A binder for the NAD(P)-binding domain-containing protein of an unclassified Sodalis faces a chemically mixed site. Nonpolar side chains from strands and a helix lie among charged groups, backbone amides and loops, and any polar group that the binder covers needs a partner to replace the water it loses.

Target sequence: MSRIGILGVDALSEKIITALFLAVPDLQVFLSPGNGERAQRLARAFPCWTLDDHQAVTDEVEIIILSVAPHALADMAKQLKMRSTQTLISLVPDVSCQTLRILFRHSDCVRIKLAYGLDIDKPIVLLTNASEKTQRFCSLLGQACVMTTDAEFDFLAGIQP

Starting minibinder: MEGFDKKTKKQQKSLLDVFKQFLEMHIRKRDENPEDEEVVEVAEYKAEILKEYIAEAKKRIAQ

This is the structural model for those sequences.
């Protein structure tokens, strides 16, 4: 059904990938290189494949989950070519949708942040304004809550436990 | 409360629910860590902010 691209394999994106596979067992995930140990662990448990670079991952998918270090973001975004139909879902802290749209030259950018606490199996998923399709996707991870602006998102992210 | 009035009623009620859950989480964190002064202080501070936002959200939903 769905193929998801991951730009940046780290502890957070691994947790999200694991949660997605629990919700959608026939999911396929393409990983950018840079963390061989985590990629190997994921590939042993789930149908995850590491491709040659960020662009190769991006070319295969309609939904891209971004989890790179902030200092690497601008250079990566400059080189990345996206299709207008794709959705960029960012886990990068403190980078607004406005900044993402400028850096990636792409309109459909969404920020998310997971807040765990009351129910460790179903976090609250904070997200910025997004299409109905993207909201349904984020609901696979937990209880989705849509913020209208970057400022609202930043406030909620800062007041969480 | 930026953007609250632009939301649908469903979205407003969902946000109110999140405020209430965050408040409960902070109260629990405070109660579970009574000897950690920094945790208690931060949790109480954020809880007070959330109480104010909950009250305001309830008013706006009722309008």
């Amino acid at each position: 059904m769905s193929r998801i691209g991951i730009l940046g394999v780290d502890a957070l994106s691994e947790k999200i990938i694991t949660a997605l596979f629990l919700a959608v067992p026939d999911l396929q995930v393409f990983l950018s290189p840079g963390n061989g140990e985590r990629a190997q662990r994921l590939a042993r448990a789930f149908p995850c494949w590491t491709l040659d670079d960020h662009q190769a991952v991006t070319d295969e998918v309609e939904i891209i989950i971004l989890s790179v270090a902030p200092h690497a973001l601008a250079d990566m975004a400059k080189q990345l070519k996206m299709r207008s139909t794709q959705t960029l879902i960012s886990l990068v802290p403190d980078v607004s949708c406005q900044t993402l749209r400028i850096l990636f030259r792409h309109s459909d950018c969404v920020r998310i942040k997971l807040a765990y606490g009351l129910d460790i199996d179903k976090p609250i998923v904070l997200l910025t304004n997004a299409s109905e399709k993207t909201q349904r996707f984020c609901s696979l991870l937990g209880q989705a809550c849509v913020m209208t602006t970057d400022a609202e998102f930043d406030f909620l992210a800062g007041i969480q436990p | 409360m930026e953007g609250f009035d632009k939301k649908t009623k469903k979205q407003q009620k969902s946000l109110l629910d999140v405020f209430k859950q965050f408040l409960e989480m902070h109260i629990r964190k405070r109660d579970e860590n009574p000897e950690d002064e920094e945790v208690v202080e931060v949790a109480e501070y954020k809880a007070e902010i959330l109480k104010e936002y909950i009250a305001e959200a309830k008013k706006r939903i009722a309008q």

All structures here are predicted, and the changes in binding are computed from them rather than measured. The binder has 63 residues, so every residue numbered above 100 is the target's.

At the start, the binder's first helix lies across Leu118, Ile124, Cys145, Leu156 and the target's C-terminal tail, Gly158 to Pro161. Its second helix covers Phe155 and Ile159, and Lys7, in its N-terminal loop, pairs with Glu152. Each mutant is compared with its parent, the best design so far, and substitutions carry forward only when a mutant becomes the parent.

With K7R and F22Y, predicted binding improves. Arg7 keeps the salt bridge to Glu152 and adds a hydrogen bond to the Val146 backbone. Tyr22, in the first helix, retains most of the phenylalanine's packing and hydrogen-bonds to Gln160, although it loses Leu126 and Leu15 leaves Leu156. Either new bond could contribute, and this mutant becomes the parent.

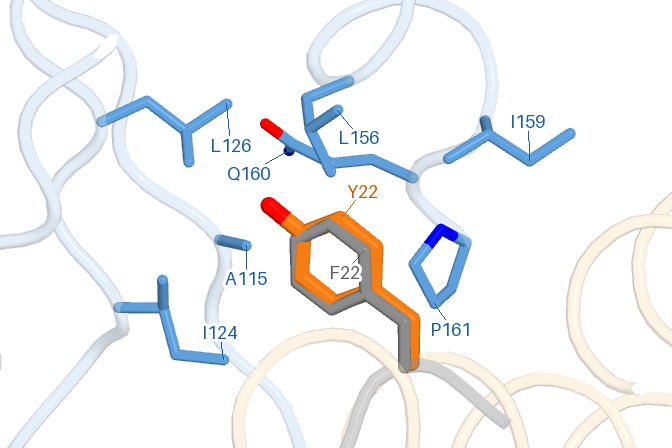
F22Y near Ile124, Leu126, Leu156 and Gln160, with the old side chain gray, the new one orange and target residues blue. Throughout, dashed lines are the polar contacts of just the one model drawn; a bond that most other predictions lack is treated as absent in the text.

E2H, Y22M, M25F and Y53T leave the modelled hold on the target much looser. Met22 keeps only Leu156 and Gln160 and lacks the tyrosine's hydrogen bond, while Phe25 trades Leu118 for Tyr116 and Gly117. His2 reaches Ala151 and Thr53 still meets Phe155, but Asp17 loses its bond to Gln143. The lost hydrogen bonds may matter, though no single substitution can be blamed.

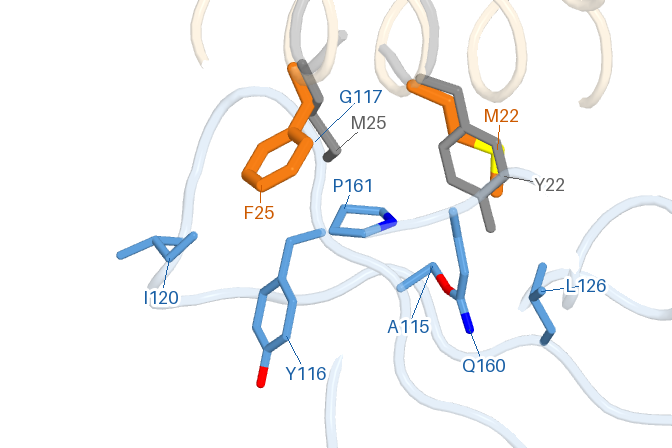
Y22M and M25F with target residues Ala115, Tyr116, Gly117, Gln160 and Pro161.

S14N and F19Y, both in the first helix, raise computed binding. Ser14 has no consistent partner, whereas the longer asparagine hydrogen-bonds to Gln143 and the Ala144 backbone. Tyr19 rests on Leu156 as phenylalanine does, and Leu15 gains Cys145. An amide can both donate and accept bonds along a strand, making Asn14 a plausible but unisolated contributor. Both substitutions enter the new parent.

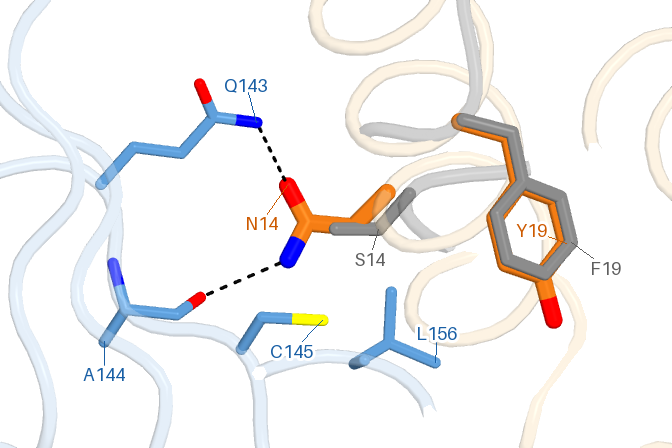
S14N and F19Y with target residues Gln143, Ala144, Cys145 and Leu156.

For R7G, V18I, Q21N and Y53W, expected binding deteriorates sharply. The mutant cannot be placed reliably on the target, so its contacts offer no explanation. In the parent, Arg7 bonds to Val146 and Glu152, Val18 sits against Ile124 and Cys145, Gln21 bonds to Gln143, and Tyr53 covers Phe155; all are altered at once.

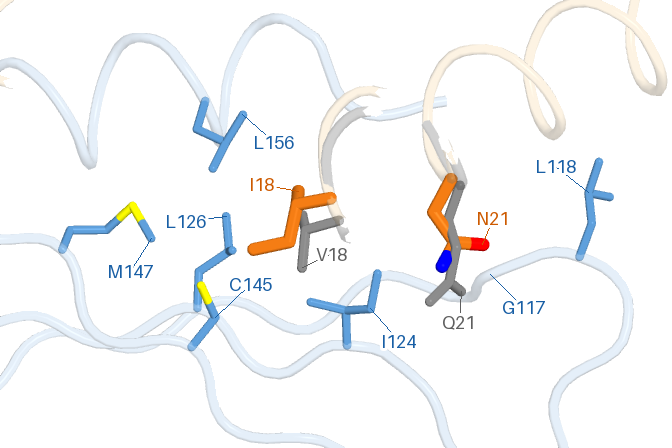
V18I and Q21N with target residues Leu118, Ile124 and Cys145.

In the case of H26N and K29Y, late in the first helix, predicted binding is essentially unaffected. Asn26 leans on Ile159 but gives up the histidine's bond to that residue's backbone and its contact with Pro161. Tyr29, like the lysine, only grazes Pro161. Packing gains and losses elsewhere may offset one another, and the parent stands.

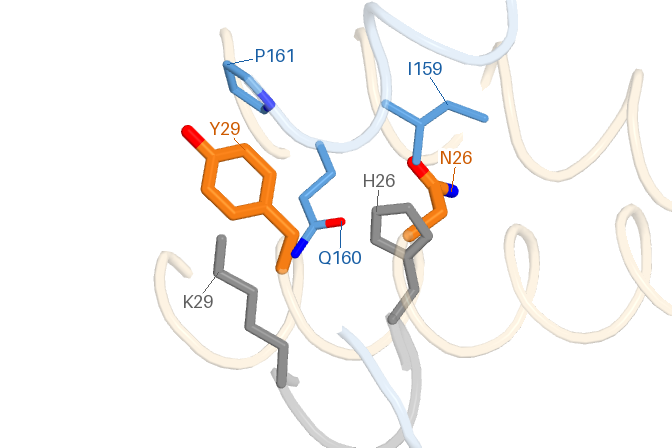
H26N and K29Y with target residues Ile159, Gln160 and Pro161.

K29Y with E37L leaves the computed hold about as it was. Tyr29 finds no lasting partner, and position 37, in the second helix, has none as either glutamate or leucine. Extra nonpolar surface presumably adds little when it does not meet the target.

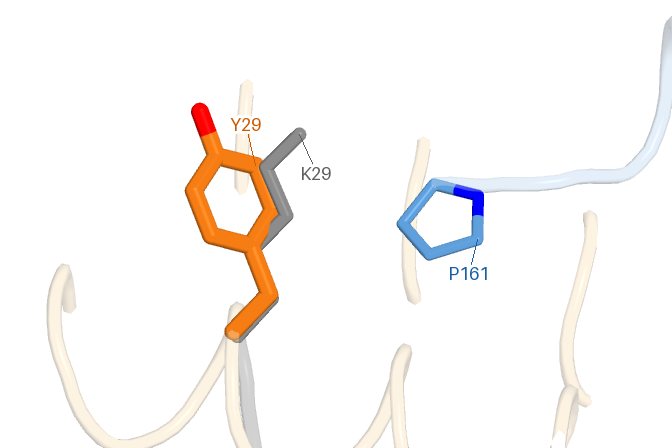
K29Y beside target residue Pro161.

V18L and H26M send modelled binding far down. Leu18 touches Ile124 and Cys145 just as valine does, yet its neighbors lose contacts: Asn14 with Ala144, Leu15 with Cys145, and Asp17 with Gln143. The larger side chain may displace the helix from the strand. Met26 also forfeits the histidine's bond to Ile159, and new bonds from Glu2 and Gln11 do not compensate.

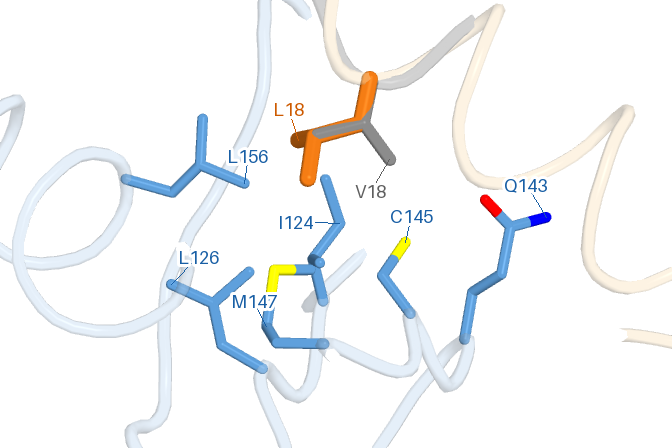
V18L with target residues Ile124, Gln143 and Cys145.

For R7E and E24F, predicted binding deteriorates greatly relative to the parent. Glu7 loses both the Val146 bond and the salt bridge, and Glu152 probably repels its negative charge. Asn14 also loses its hydrogen bonds. Phe24 simply inherits the glutamate's contact with Leu118, so the charge reversal is the likelier cause, though it is not tested alone.

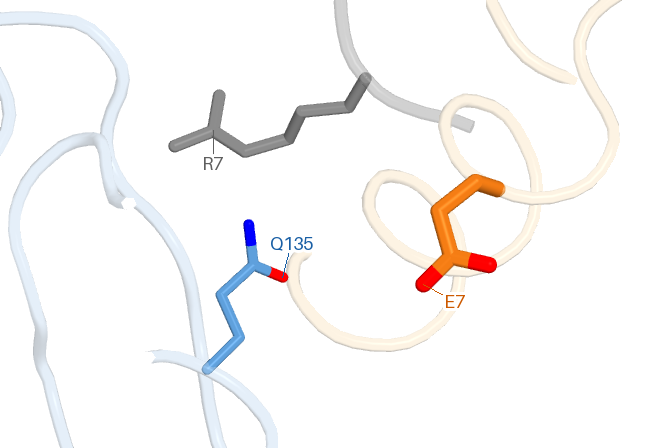
R7E with target residue Gln135, the old binder overlaid on the new pose.

With K20Q and Y22I, expected binding is about the same. Position 20 stays clear of the target in both forms. Ile22 keeps Ile159 and Gln160 but drops the tyrosine's contacts with Ala115, Ile124 and Leu156, while Gln21 and Met25 leave Leu118. The parent is retained, but a broad ring at position 22 appears dispensable.

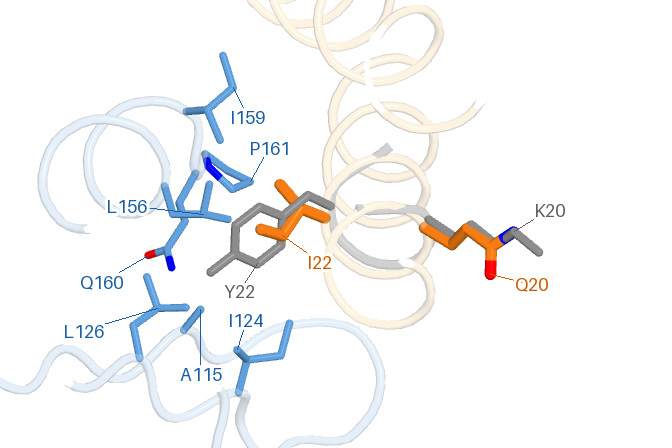
Y22I and K20Q with target residues Ala115, Ile124, Leu156, Ile159 and Gln160.

V18N and K29G make the modelled grip much looser. Asn18 keeps Ile124 but loses Cys145, as does Leu15, and the Asn14 hydrogen bonds disappear. A polar amide probably suits this nonpolar patch poorly. Gly29 removes only a marginal contact with Pro161, although glycine may also destabilize the helix.

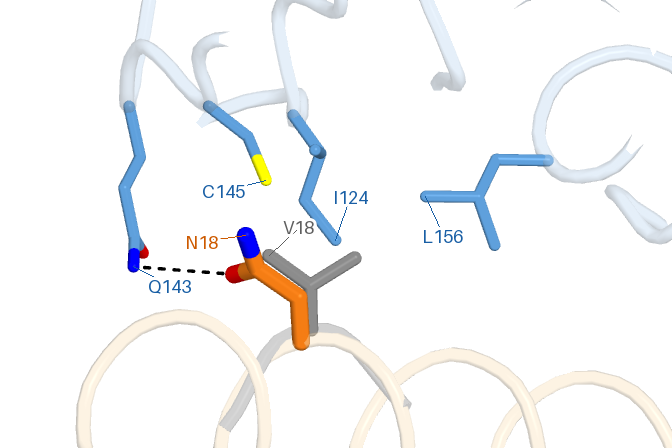
V18N with target residues Ile124, Gln143, Cys145 and Leu156.

N14T and L15K bring computed binding steeply down. Thr14 lies against Cys145 instead of bonding to Gln143 and Ala144. Lys15 keeps the leucine's Cys145 contact and adds Met147 and a salt bridge to Glu152. These gains apparently cannot repay the lost amide bonds or the cost of placing a charge against nonpolar residues.

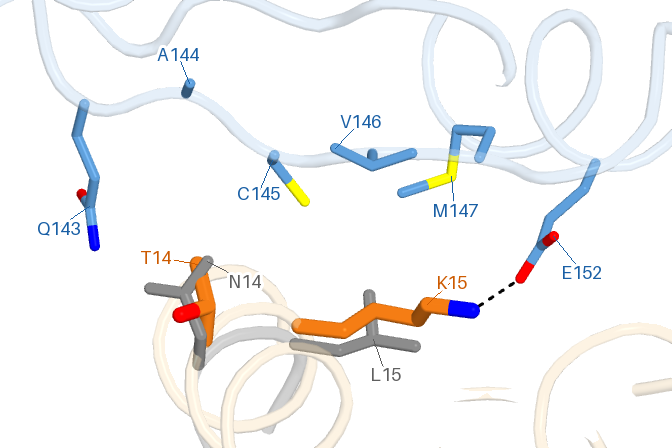
L15K and N14T with target residues Gln143, Ala144, Cys145, Met147 and Glu152.

For Q21R, Y22I, H26N and K29Y, predicted binding improves. Arg21 preserves the glutamine's contacts with Ile124 and Gln143, and its longer side chain bonds to the Lys122 backbone. Ile22 touches only Ile124, and Asn26 merely brushes the tail, but Tyr29 now lies across Ile159, Gln160 and Pro161. Met25 shifts from Leu118 and Pro161 onto Ala115, Tyr116 and Ile124.

Y22I, H26N and K29Y each appear in earlier neutral mutants, so the gain may come from Arg21, from the combination, or both. Smaller residues at 22 and 26 could let the tail settle against Tyr29. All four substitutions pass into the new parent.

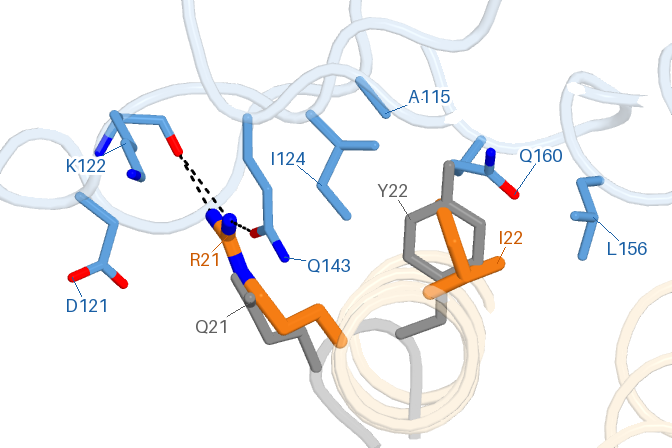
Y22I and Q21R with target residues Lys122, Ile124, Gln143 and Leu156.

With the reversions I22F and Y29K, expected binding suffers. Phe22 adds Ala115, Leu126, Leu156 and Gln160 to the isoleucine's contact, and Asn26 bonds to the Ile159 backbone. However, Lys29 keeps only Pro161, Met25 leaves Ala115 and Ile124, and Val42 leaves Ile159. Since Arg21 is still present, the result suggests that the Ile22 and Tyr29 pair contributes in its own right.

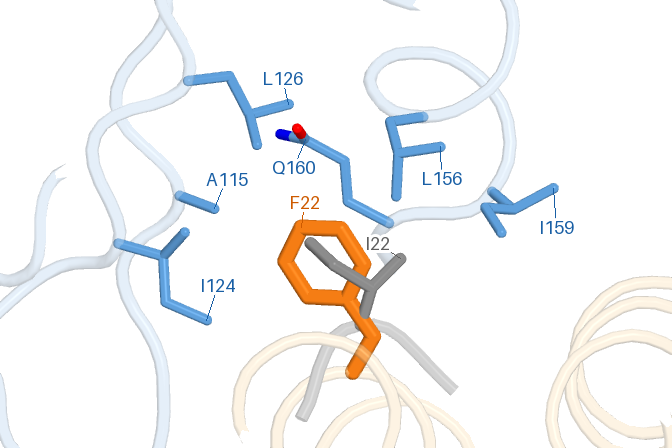
I22F with target residues Ala115, Ile124, Leu126, Leu156 and Gln160.

Y19I and Y53L leave the predicted hold roughly where it was. Ile19 scarcely reaches Leu156, while Leu53 takes over the tyrosine's contact with Phe155, so neither ring seems essential. New packing by Met1 may offset the loss of Ile124 by Ile22 and of Ile159 and Gln160 by Tyr29. The parent is kept.

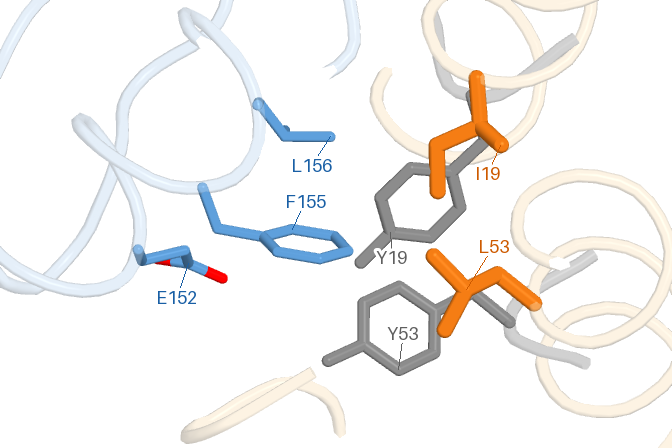
Y53L and Y19I with target residues Glu152, Phe155 and Leu156.

E2I, D17E, V42S and L50Y lower modelled binding substantially. Glu17 carries the aspartate's charge but misses its bond to Gln143, suggesting that length matters there. Small, polar Ser42 loses Ile159, and Tyr50 moves from the leucine's place on Phe155 to Leu156 and Ile159, while Tyr29 loses much of the tail. Ile2 gains packing against Ala151 and Glu152, but the separate effects cannot be resolved.

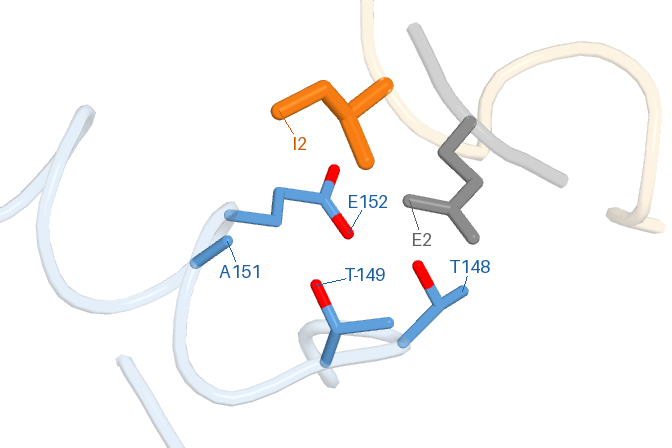
E2I with target residues Thr148, Thr149, Ala151 and Glu152.

For M25W and Y29Q, computed binding deteriorates severely. Trp25 keeps Gly117 but exchanges Ala115, Tyr116 and Ile124 for Leu118 and Pro161, perhaps because a rigid indole cannot follow flexible methionine. Gln29 makes none of the tyrosine's contacts with the tail, and in the second helix Lys46 loses Phe155. Either substitution could be responsible.

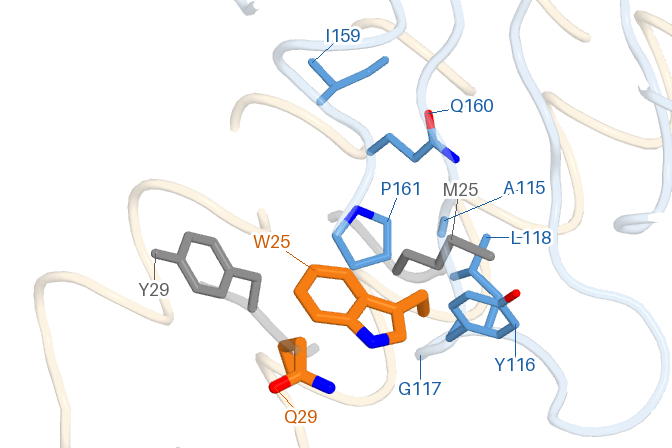
M25W and Y29Q with target residues Ala115 to Leu118 and Ile159 to Pro161.

In the case of R7K and L50F, predicted binding suffers heavily. Lys7 maintains the Glu152 salt bridge but bonds to Thr148 instead of the Val146 backbone. Phe50, like Tyr50, moves from Phe155 to Leu156 and Ile159, while Ile22 and Met25 lose packing. A ring at position 50 may unseat the first helix, although both mutants bearing one carry other changes.

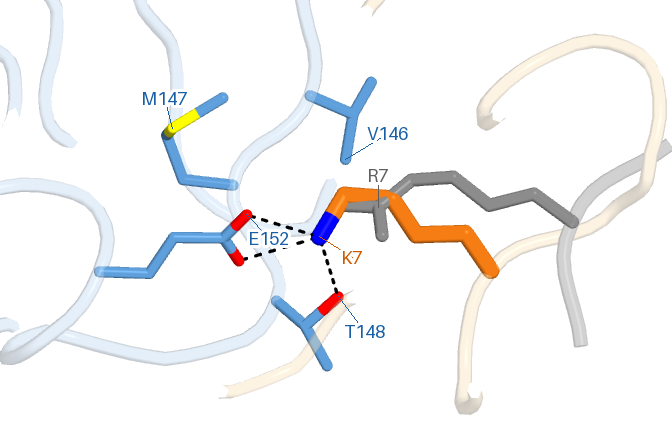
R7K with target residues Val146, Met147, Thr148 and Glu152.

R7F and V42M leave the expected hold far looser, and the binder adopts a different pose. Phe7 lies against Ala151, Glu152 and Phe155 but cannot reproduce the arginine's salt bridge or hydrogen bond. Met42 loses the valine's contact with Ile159. The shift is consistent with Arg7 helping to orient the binder, though Val42 may also matter.

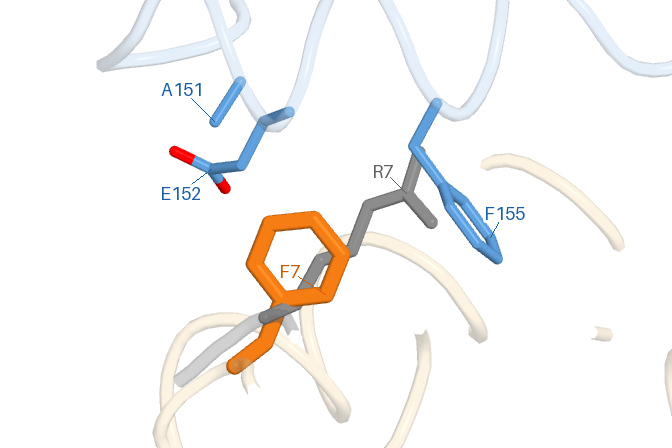
R7F with target residues Ala151, Glu152 and Phe155, the old binder overlaid on the new pose.

The best design overall carries K7R, S14N, F19Y, Q21R, F22I (by way of tyrosine), H26N and K29Y. Its predicted binding is far better than that of the starting design, and its interface is modelled with confidence.

Final sequence: MEGFDKRTKKQQKNLLDVYKRILEMNIRYRDENPEDEEVVEVAEYKAEILKEYIAEAKKRIAQ

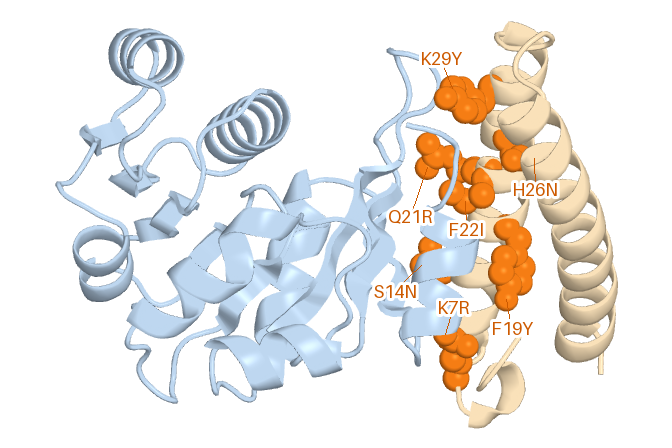
The final complex, with the target pale blue, the binder pale orange and side chains that differ from the start as orange spheres.

The predictions favor a binder that surrounds compact nonpolar packing with polar bonds, several of them to the target's backbone. They prefer arginine at position 7 for Glu152 and Val146, asparagine at 14 for Gln143 and Ala144, aspartate at 17 for Gln143, and arginine at 21 for Lys122 and Gln143. Among these, Leu15, a small Val18, Ile22 and a flexible Met25 cover Cys145, Ile124 and Ala115 to Gly117. Tyr29 covers the tail when accompanied by Arg21, Ile22 and Asn26. From the second helix, Val42 meets Ile159, Lys46 bonds to the backbone of Phe155, Leu156 and Gly158, and nonpolar surfaces at 49, 50 and 53 cover Phe155. Positions 19, 20, 37 and 53 appear to tolerate the changes tried.

Because every mutant combines substitutions, the features to avoid are inferred. The predictions disfavor replacing Arg7, a larger or polar residue at 18, loss of the Asn14 amide together with a charge at 15, aromatic rings at 25 or 50, and serine or methionine at 42. They give little reward to a side chain that gains contacts while its neighbors lose theirs.